Mutating a helical minibinder against an Arthrobacter MarR regulator

The starting design is a 69-residue minibinder with two helices, a connecting loop and a short C-terminal tail. It cannot be placed with confidence anywhere on its target, a MarR-family DNA-binding transcriptional regulator from Arthrobacter. All structures and outcomes here are computed, so the rankings reflect predicted interfaces and not measured affinities.

Target sequence: MASSADYVPFVLLLRQLQLTSGNLRAGIAKELGVSMAELNALSHAADQEGLTPKKLSELMDLTTGSMTTMIDRLERSGLLVRQPHPTDRRSIRLALTPGGRQAMRWVNRLYLDAVIAAFNATPDSDLAAQTEFIEALSASLDASTPKGSAG

Starting binder: SSEKAEELKKEIEELQAKAREYYKFLYKNPDLSPEERKKKRKEMYKLAEEAEKKIEELAKEEGVSPEEF

Modelled complex:
Amino acid sequence: MASSADYVPFVLLLRQLQLTSGNLRAGIAKELGVSMAELNALSHAADQEGLTPKKLSELMDLTTGSMTTMIDRLERSGLLVRQPHPTDRRSIRLALTPGGRQAMRWVNRLYLDAVIAAFNATPDSDLAAQTEFIEALSASLDASTPKGSAG
Amino acid sequence: SSEKAEELKKEIEELQAKAREYYKFLYKNPDLSPEERKKKRKEMYKLAEEAEKKIEELAKEEGVSPEEF
Repeated sequence: MASSADYVPFVLLLRQLQLTSGNLRAGIAKELGVSMAELNALSHAADQEGLTPKKLSELMDLTTGSMTTMIDRLERSGLLVRQPHPTDRRSIRLALTPGGRQAMRWVNRLYLDAVIAAFNATPDSDLAAQTEFIEALSASLDASTPKGSAG
Repeated sequence: SSEKAEELKKEIEELQAKAREYYKFLYKNPDLSPEERKKKRKEMYKLAEEAEKKIEELAKEEGVSPEEF
């Protein structure tokens, strides 16, 4: 069994990967002309049908005022729209416009292209094995996350 | 993947890039008149809908669902 010291170079590469991934997401936000928070909101709208502003503020840990300002800016740019909620007459839902949907498809393509290029550059890599490892690593990191003093 | 599929991917990317210029413009110009804003949104959405049609065509070419793109 390898000692803990044998894993140190891999841990350092994980930290470098985090920085590189962050650079990509920041570049995406810059190219779209939105903030990182706005990009995250668009991602939530792409992932969840029936998304309400209340649910979005909970997901992003934002005040109602900050959420409203962000939604207004996204709507003004034509990426997001408020619509009547189909099952709750007193609420609205947030939906991607056709423009917002294509923006998010472009974002997803960038990630796909980067992953595909990485596998092409490492032809001995096995997609299924790498997927399984990433899942296990993500679970282990989540389990190692401190609960926080506020608890 | 066929030559047609590669051409479709290129066309989709070009349409998406053009649409991005419209919404970046809308975002950076809060003082546009309502009429100018509506005109720019309509142009952007037309490009986005055209891209969606080409994505559907690409999906048929590759034998998968459009949601995979």

Mutations are always in the binder, and each trial is made from, and compared with, the best design so far.

Trial 1 makes K24A/L26A in the first helix, where neither residue has a dependable contact. The variant scores below the start. Trimming these side chains leaves the binder's placement uncertain, so contacts cannot explain the drop.

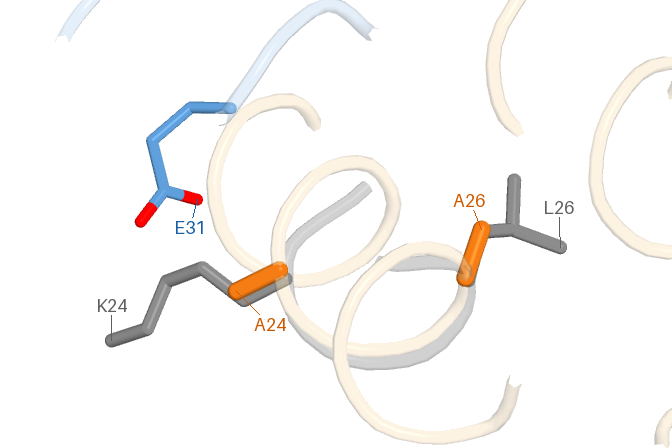
K24A/L26A near target E31, with the old binder laid onto the new pose, old side chains in gray, new ones in orange and target residues in blue. The close-ups each come from a single predicted structure, whose polar contacts are dashed; the description keeps to bonds found in a majority of the models.

Trial 2, Y23F/Y27F/F69L, removes the hydroxyls from two first-helix tyrosines and the ring from the last residue, none of which has an established partner. Predicted affinity is lower, and no reliable binding mode appears.

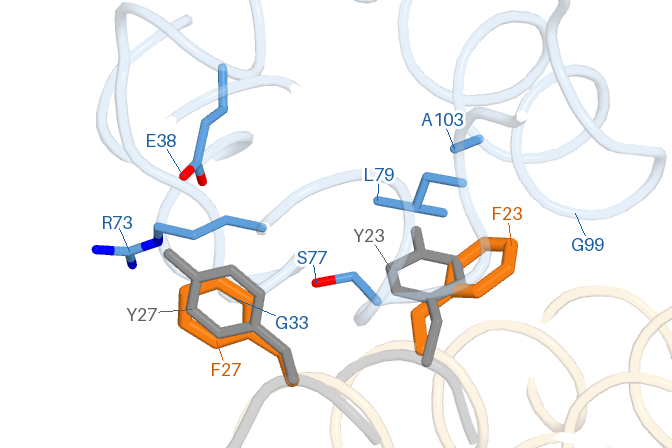
Y23F and Y27F with target G33, E38, R73, S77 and L79.

Trial 3 gives the same tyrosines a positive charge and enlarges an equally unplaced alanine in the second helix, with Y23R/Y27R/A48F. This scores below the start and remains without a settled position.

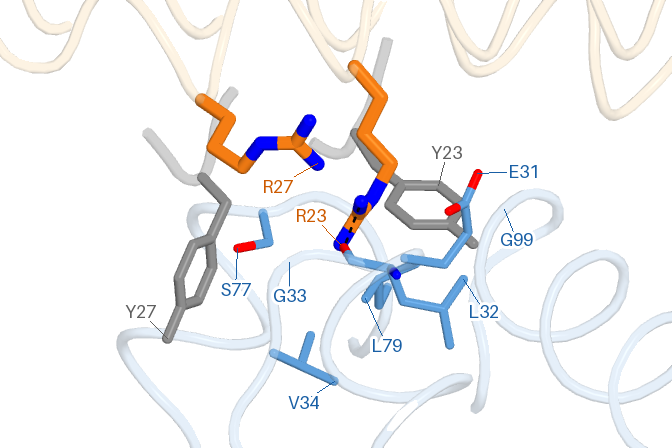
Y23R and Y27R with target E31, L32, S77 and L79.

Trial 4 is F69V alone, shrinking a terminal residue with no known partner. The score is essentially unchanged and the pose is still unresolved, so the start is retained.

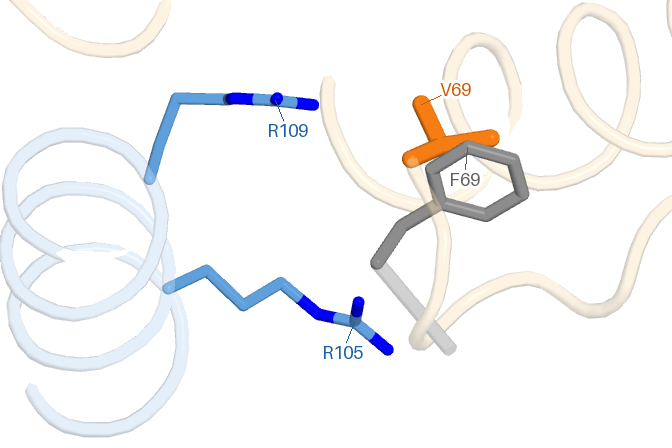
F69V beside target R105 and R109.

In trial 5, E52K reverses a second-helix charge that has no assigned contact. Predicted affinity falls, with no trustworthy interface to show why.

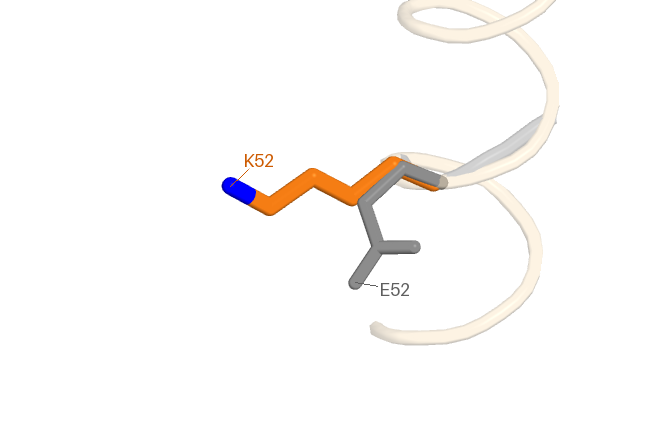
E52K, with the old binder laid onto the new pose and no target residue close enough to draw.

Trial 6, Q16G/K24E/I55V, alters both helices at residues whose contacts are undefined. It scores below the start and finds no definite site. Glycine generally destabilizes a helix, but its effect cannot be separated from the rest.

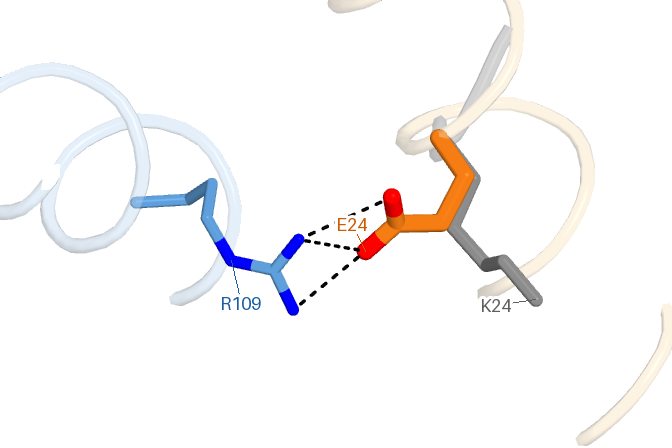
K24E and target R109, with the old binder laid onto the new pose.

Trial 7 makes Y45F/A48D/F69I in the second helix and tail, again with no firm contacts beforehand. Predicted affinity is lower, and the placement stays doubtful.

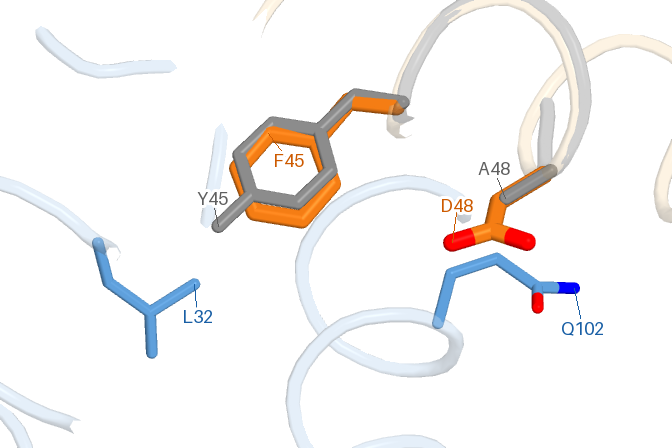
Y45F and A48D with target L32 and Q102, the old binder laid onto the new pose.

Trial 8, A48D/I55K, puts charges in place of two nonpolar second-helix residues with no identified partners. The result scores below the start and offers no reliable pose to interpret.

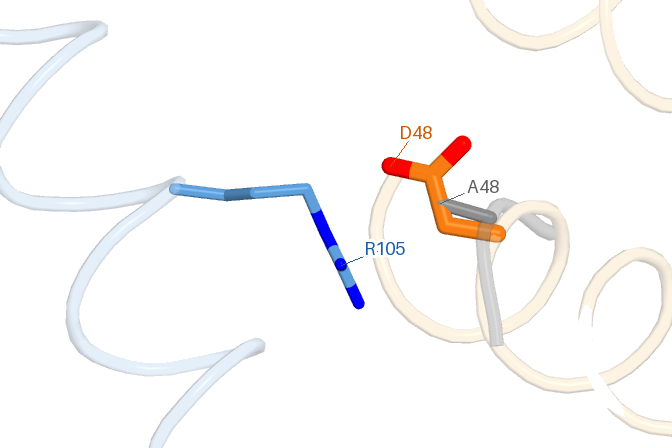
A48D and target R105, with the old binder laid onto the new pose.

Trial 9 is Y45D, replacing a second-helix tyrosine that has no defined contact. Predicted affinity is higher, and this becomes the best design so far. The binder now docks confidently, with D45 against target P98, K24 paired with target E31 and I55 resting on target R105. A short side chain may let the helix approach where an aromatic ring would crowd it. Aspartate also suits the start of a helix, such as the one beginning at target P98, where backbone NH groups are exposed.

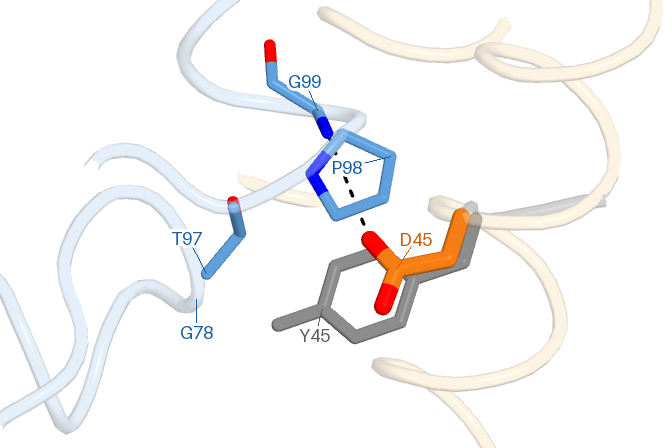
Y45D with target G78, T97, P98 and G99.

Trial 10 makes D45P/I55T/E68D. Beforehand, D45 lies against target P98, I55 against target R105, and E68 only grazes target R109 and L112. The variant scores far below the best design so far, and the defined pose is lost. Proline is a likely cause, since it disrupts helical hydrogen bonding, but threonine also offers less nonpolar surface than isoleucine, and no mutation is isolated.

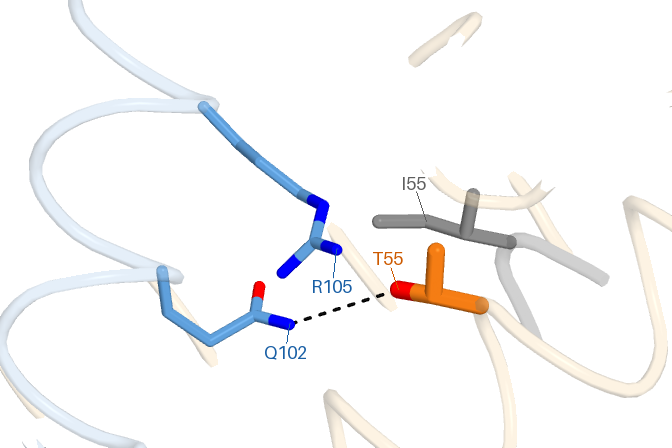
I55T beside target Q102 and R105.

Trial 11, K24W, replaces the first-helix lysine that forms a salt bridge with target E31 and leans on target L32. Predicted affinity is much lower, and the binder no longer docks reliably. Tryptophan cannot supply the charge pair and may be too bulky here, which suggests that K24 helps anchor the pose.

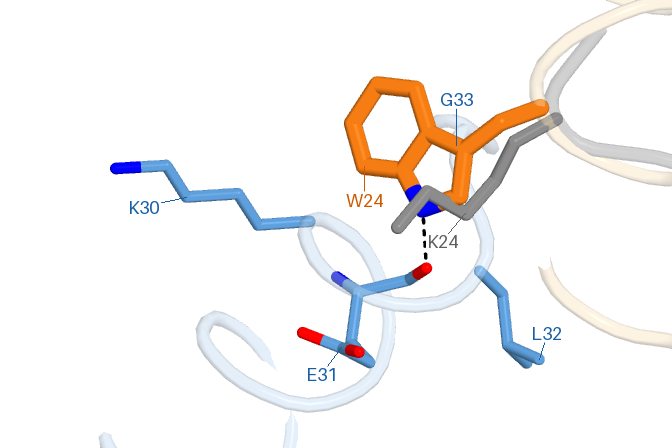
K24W with target K30, E31, L32 and G33.

Trial 12 changes the tail with E68A/F69V. E68 brushes target R109 and L112, while F69 makes only marginal contact with target R105 and R109. The pair scores above the best design so far and is kept. Both new residues hydrogen-bond to target R109 through their own backbone, so smaller side chains probably let the main chain come closer. F69V alone was neutral before the binder had a settled pose, which leaves its share here unknown.

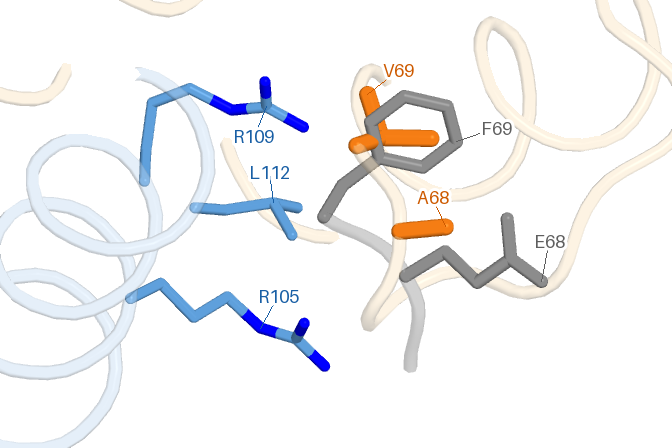
E68A/F69V with target R105, R109 and L112.

Trial 13 makes S1M/A19I/E67D. Neither the terminal S1 nor A19 in the first helix has a steady contact, and E67 in the tail skims target R105, N108 and L112. Predicted affinity rises, and all three mutations carry forward. I19 reaches target Q102 and D67 forms a salt bridge with target R105, while M1 stays unengaged. Y23 gains contact with target S77, though A48 and E49 lose theirs with target Q102 and P98, respectively. The added bulk at 19 and the better-placed acid at 67 are both plausible contributors.

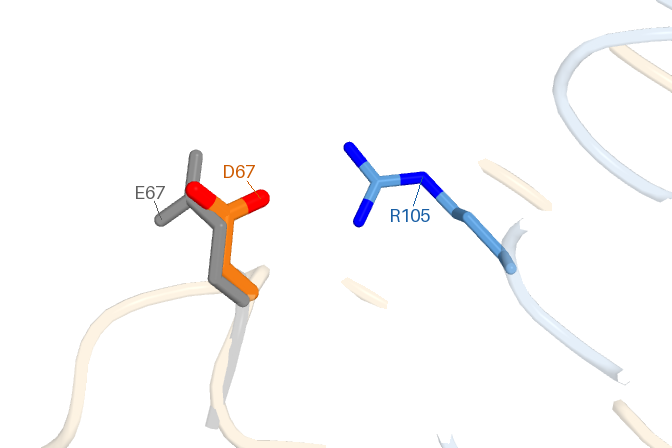
E67D beside target R105.

Trial 14 is Y23I. This first-helix tyrosine hydrogen-bonds to the backbone of target L32 and lies against target L32, S77 and L79. The mutant scores above its parent and becomes the best design so far. I23 gives up the hydrogen bond and the serine contact but nestles against both leucines, and A48 regains target Q102. A compact aliphatic side chain seems to fit this nonpolar patch well enough to outweigh the lost polar bond.

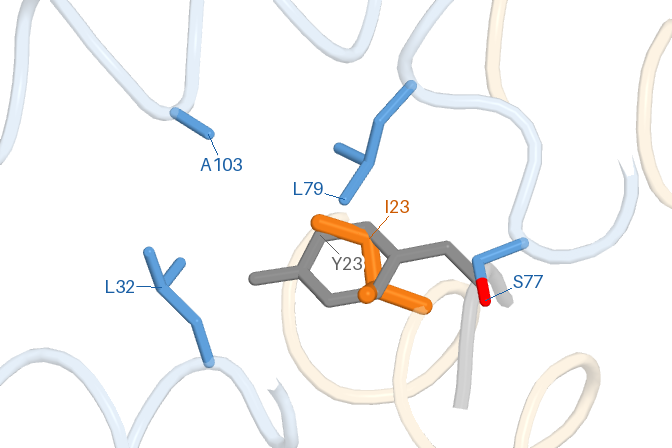
Y23I with target L32, S77, L79 and A103.

Trial 15 makes R20L/I23Q in the first helix. R20 forms a salt bridge with target E31 and lies along target L32 and W106, while I23 touches target L32 and L79. Predicted affinity drops. L20 retains only target L32, and Q23 touches target L79 and hydrogen-bonds to the backbone of target L32. Q16 loses target W106 and A48 loses target Q102. Y27 gains target S77, but R37 comes near the like-charged target R76. Losing the arginine's charge and reach, or putting an amide among leucines, could each explain the decline.

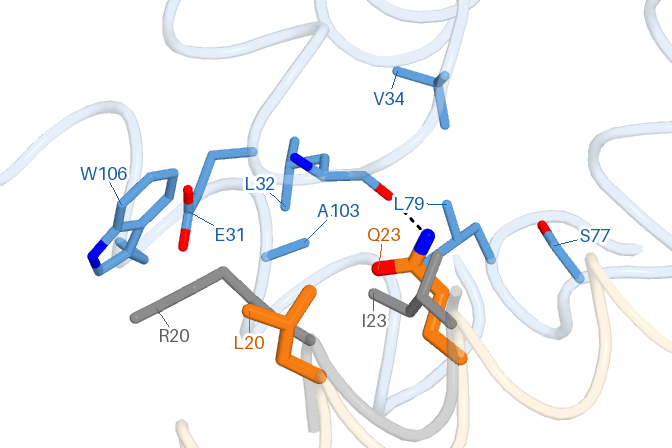
R20L/I23Q with target E31, L32, L79 and W106.

Trial 16 is E6K/Y27N/R41K. E6 has no lasting contact, Y27 sits loosely near target G33, E38, R73 and S77, and R41 in the second helix touches target G78. The combination scores above the best design so far and is kept. N27 hydrogen-bonds to target S77 and the backbone of target G33. K41 hydrogen-bonds to the backbone of target E75 and lies against target R76 and G78, while K6 remains uninvolved. The gain probably comes from polar groups of suitable length meeting exposed backbone, though positions 27 and 41 cannot be credited separately.

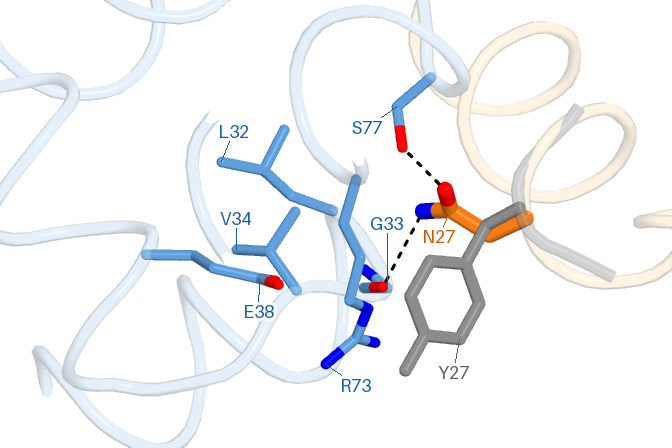
Y27N with target G33, E38, R73 and S77.

Trial 17, Q16N/R20T, shortens two first-helix residues. Q16 hydrogen-bonds to target Q102 and rests on target W106, and R20 pairs with target E31 while touching target L32 and W106. Predicted affinity is lower. N16 hardly reaches target Q102, and T20 only grazes target E31 and L32. E52 trades its bonds to target Q102 and R105 for a salt bridge with target R101, and E49 picks up target P98. The shorter side chains apparently fail to span the gap, and both are also less favorable in a helix.

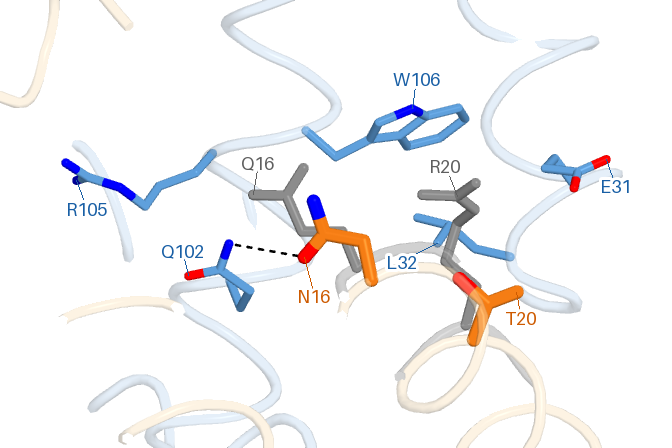
Q16N/R20T with target E31, L32, Q102, R105 and W106.

The overall best is the design from trial 16, carrying S1M/E6K/A19I/Y23I/Y27N/R41K/Y45D/E67D/E68A/F69V. It scores far above the start and has a confidently predicted interface.

Final binder: MSEKAKELKKEIEELQAKIREYIKFLNKNPDLSPEERKKKKKEMDKLAEEAEKKIEELAKEEGVSPDAV

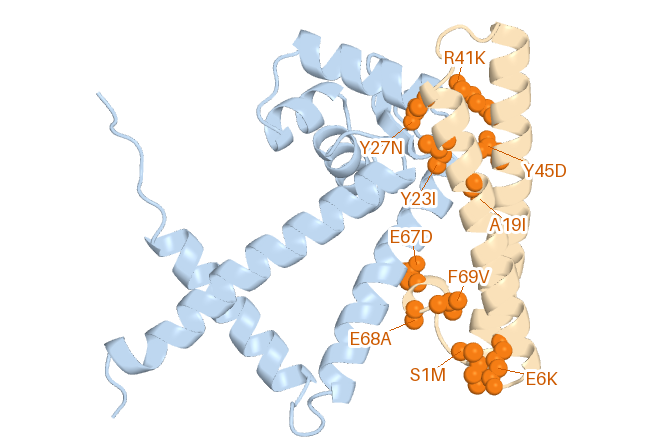
The whole final complex, with the target in pale blue, the binder in pale orange and side chains that differ from the start as orange spheres.

On the binder's first helix, the predictions favor long basic side chains at 20 and 24 to pair with target E31, a compact hydrophobe at 23 against target L32 and L79, and a short polar residue at 27 for target G33 and S77. Q16 supplies the reach to target Q102 and W106, with I19 also meeting target Q102. Binder E21 sits near the like-charged target E31 and is untested.

On the second helix, they favor aspartate at 45, which contacts target P98 and hydrogen-bonds to the backbone of target G99. The best model also uses R37 and K41 to bond to the target backbone at R76 and E75, a small A48 beside target P98 and Q102, and E52 and I55 at target R105. In the tail, it has an acid at 67 for target R105 and small residues at 68 and 69, whose backbone meets target R109.

The predictions argue most directly against tyrosine at 23 or 45 and tryptophan at 24. From combined mutations, and so less certainly, they also disfavor shortening 16 or 20 and putting proline at 45.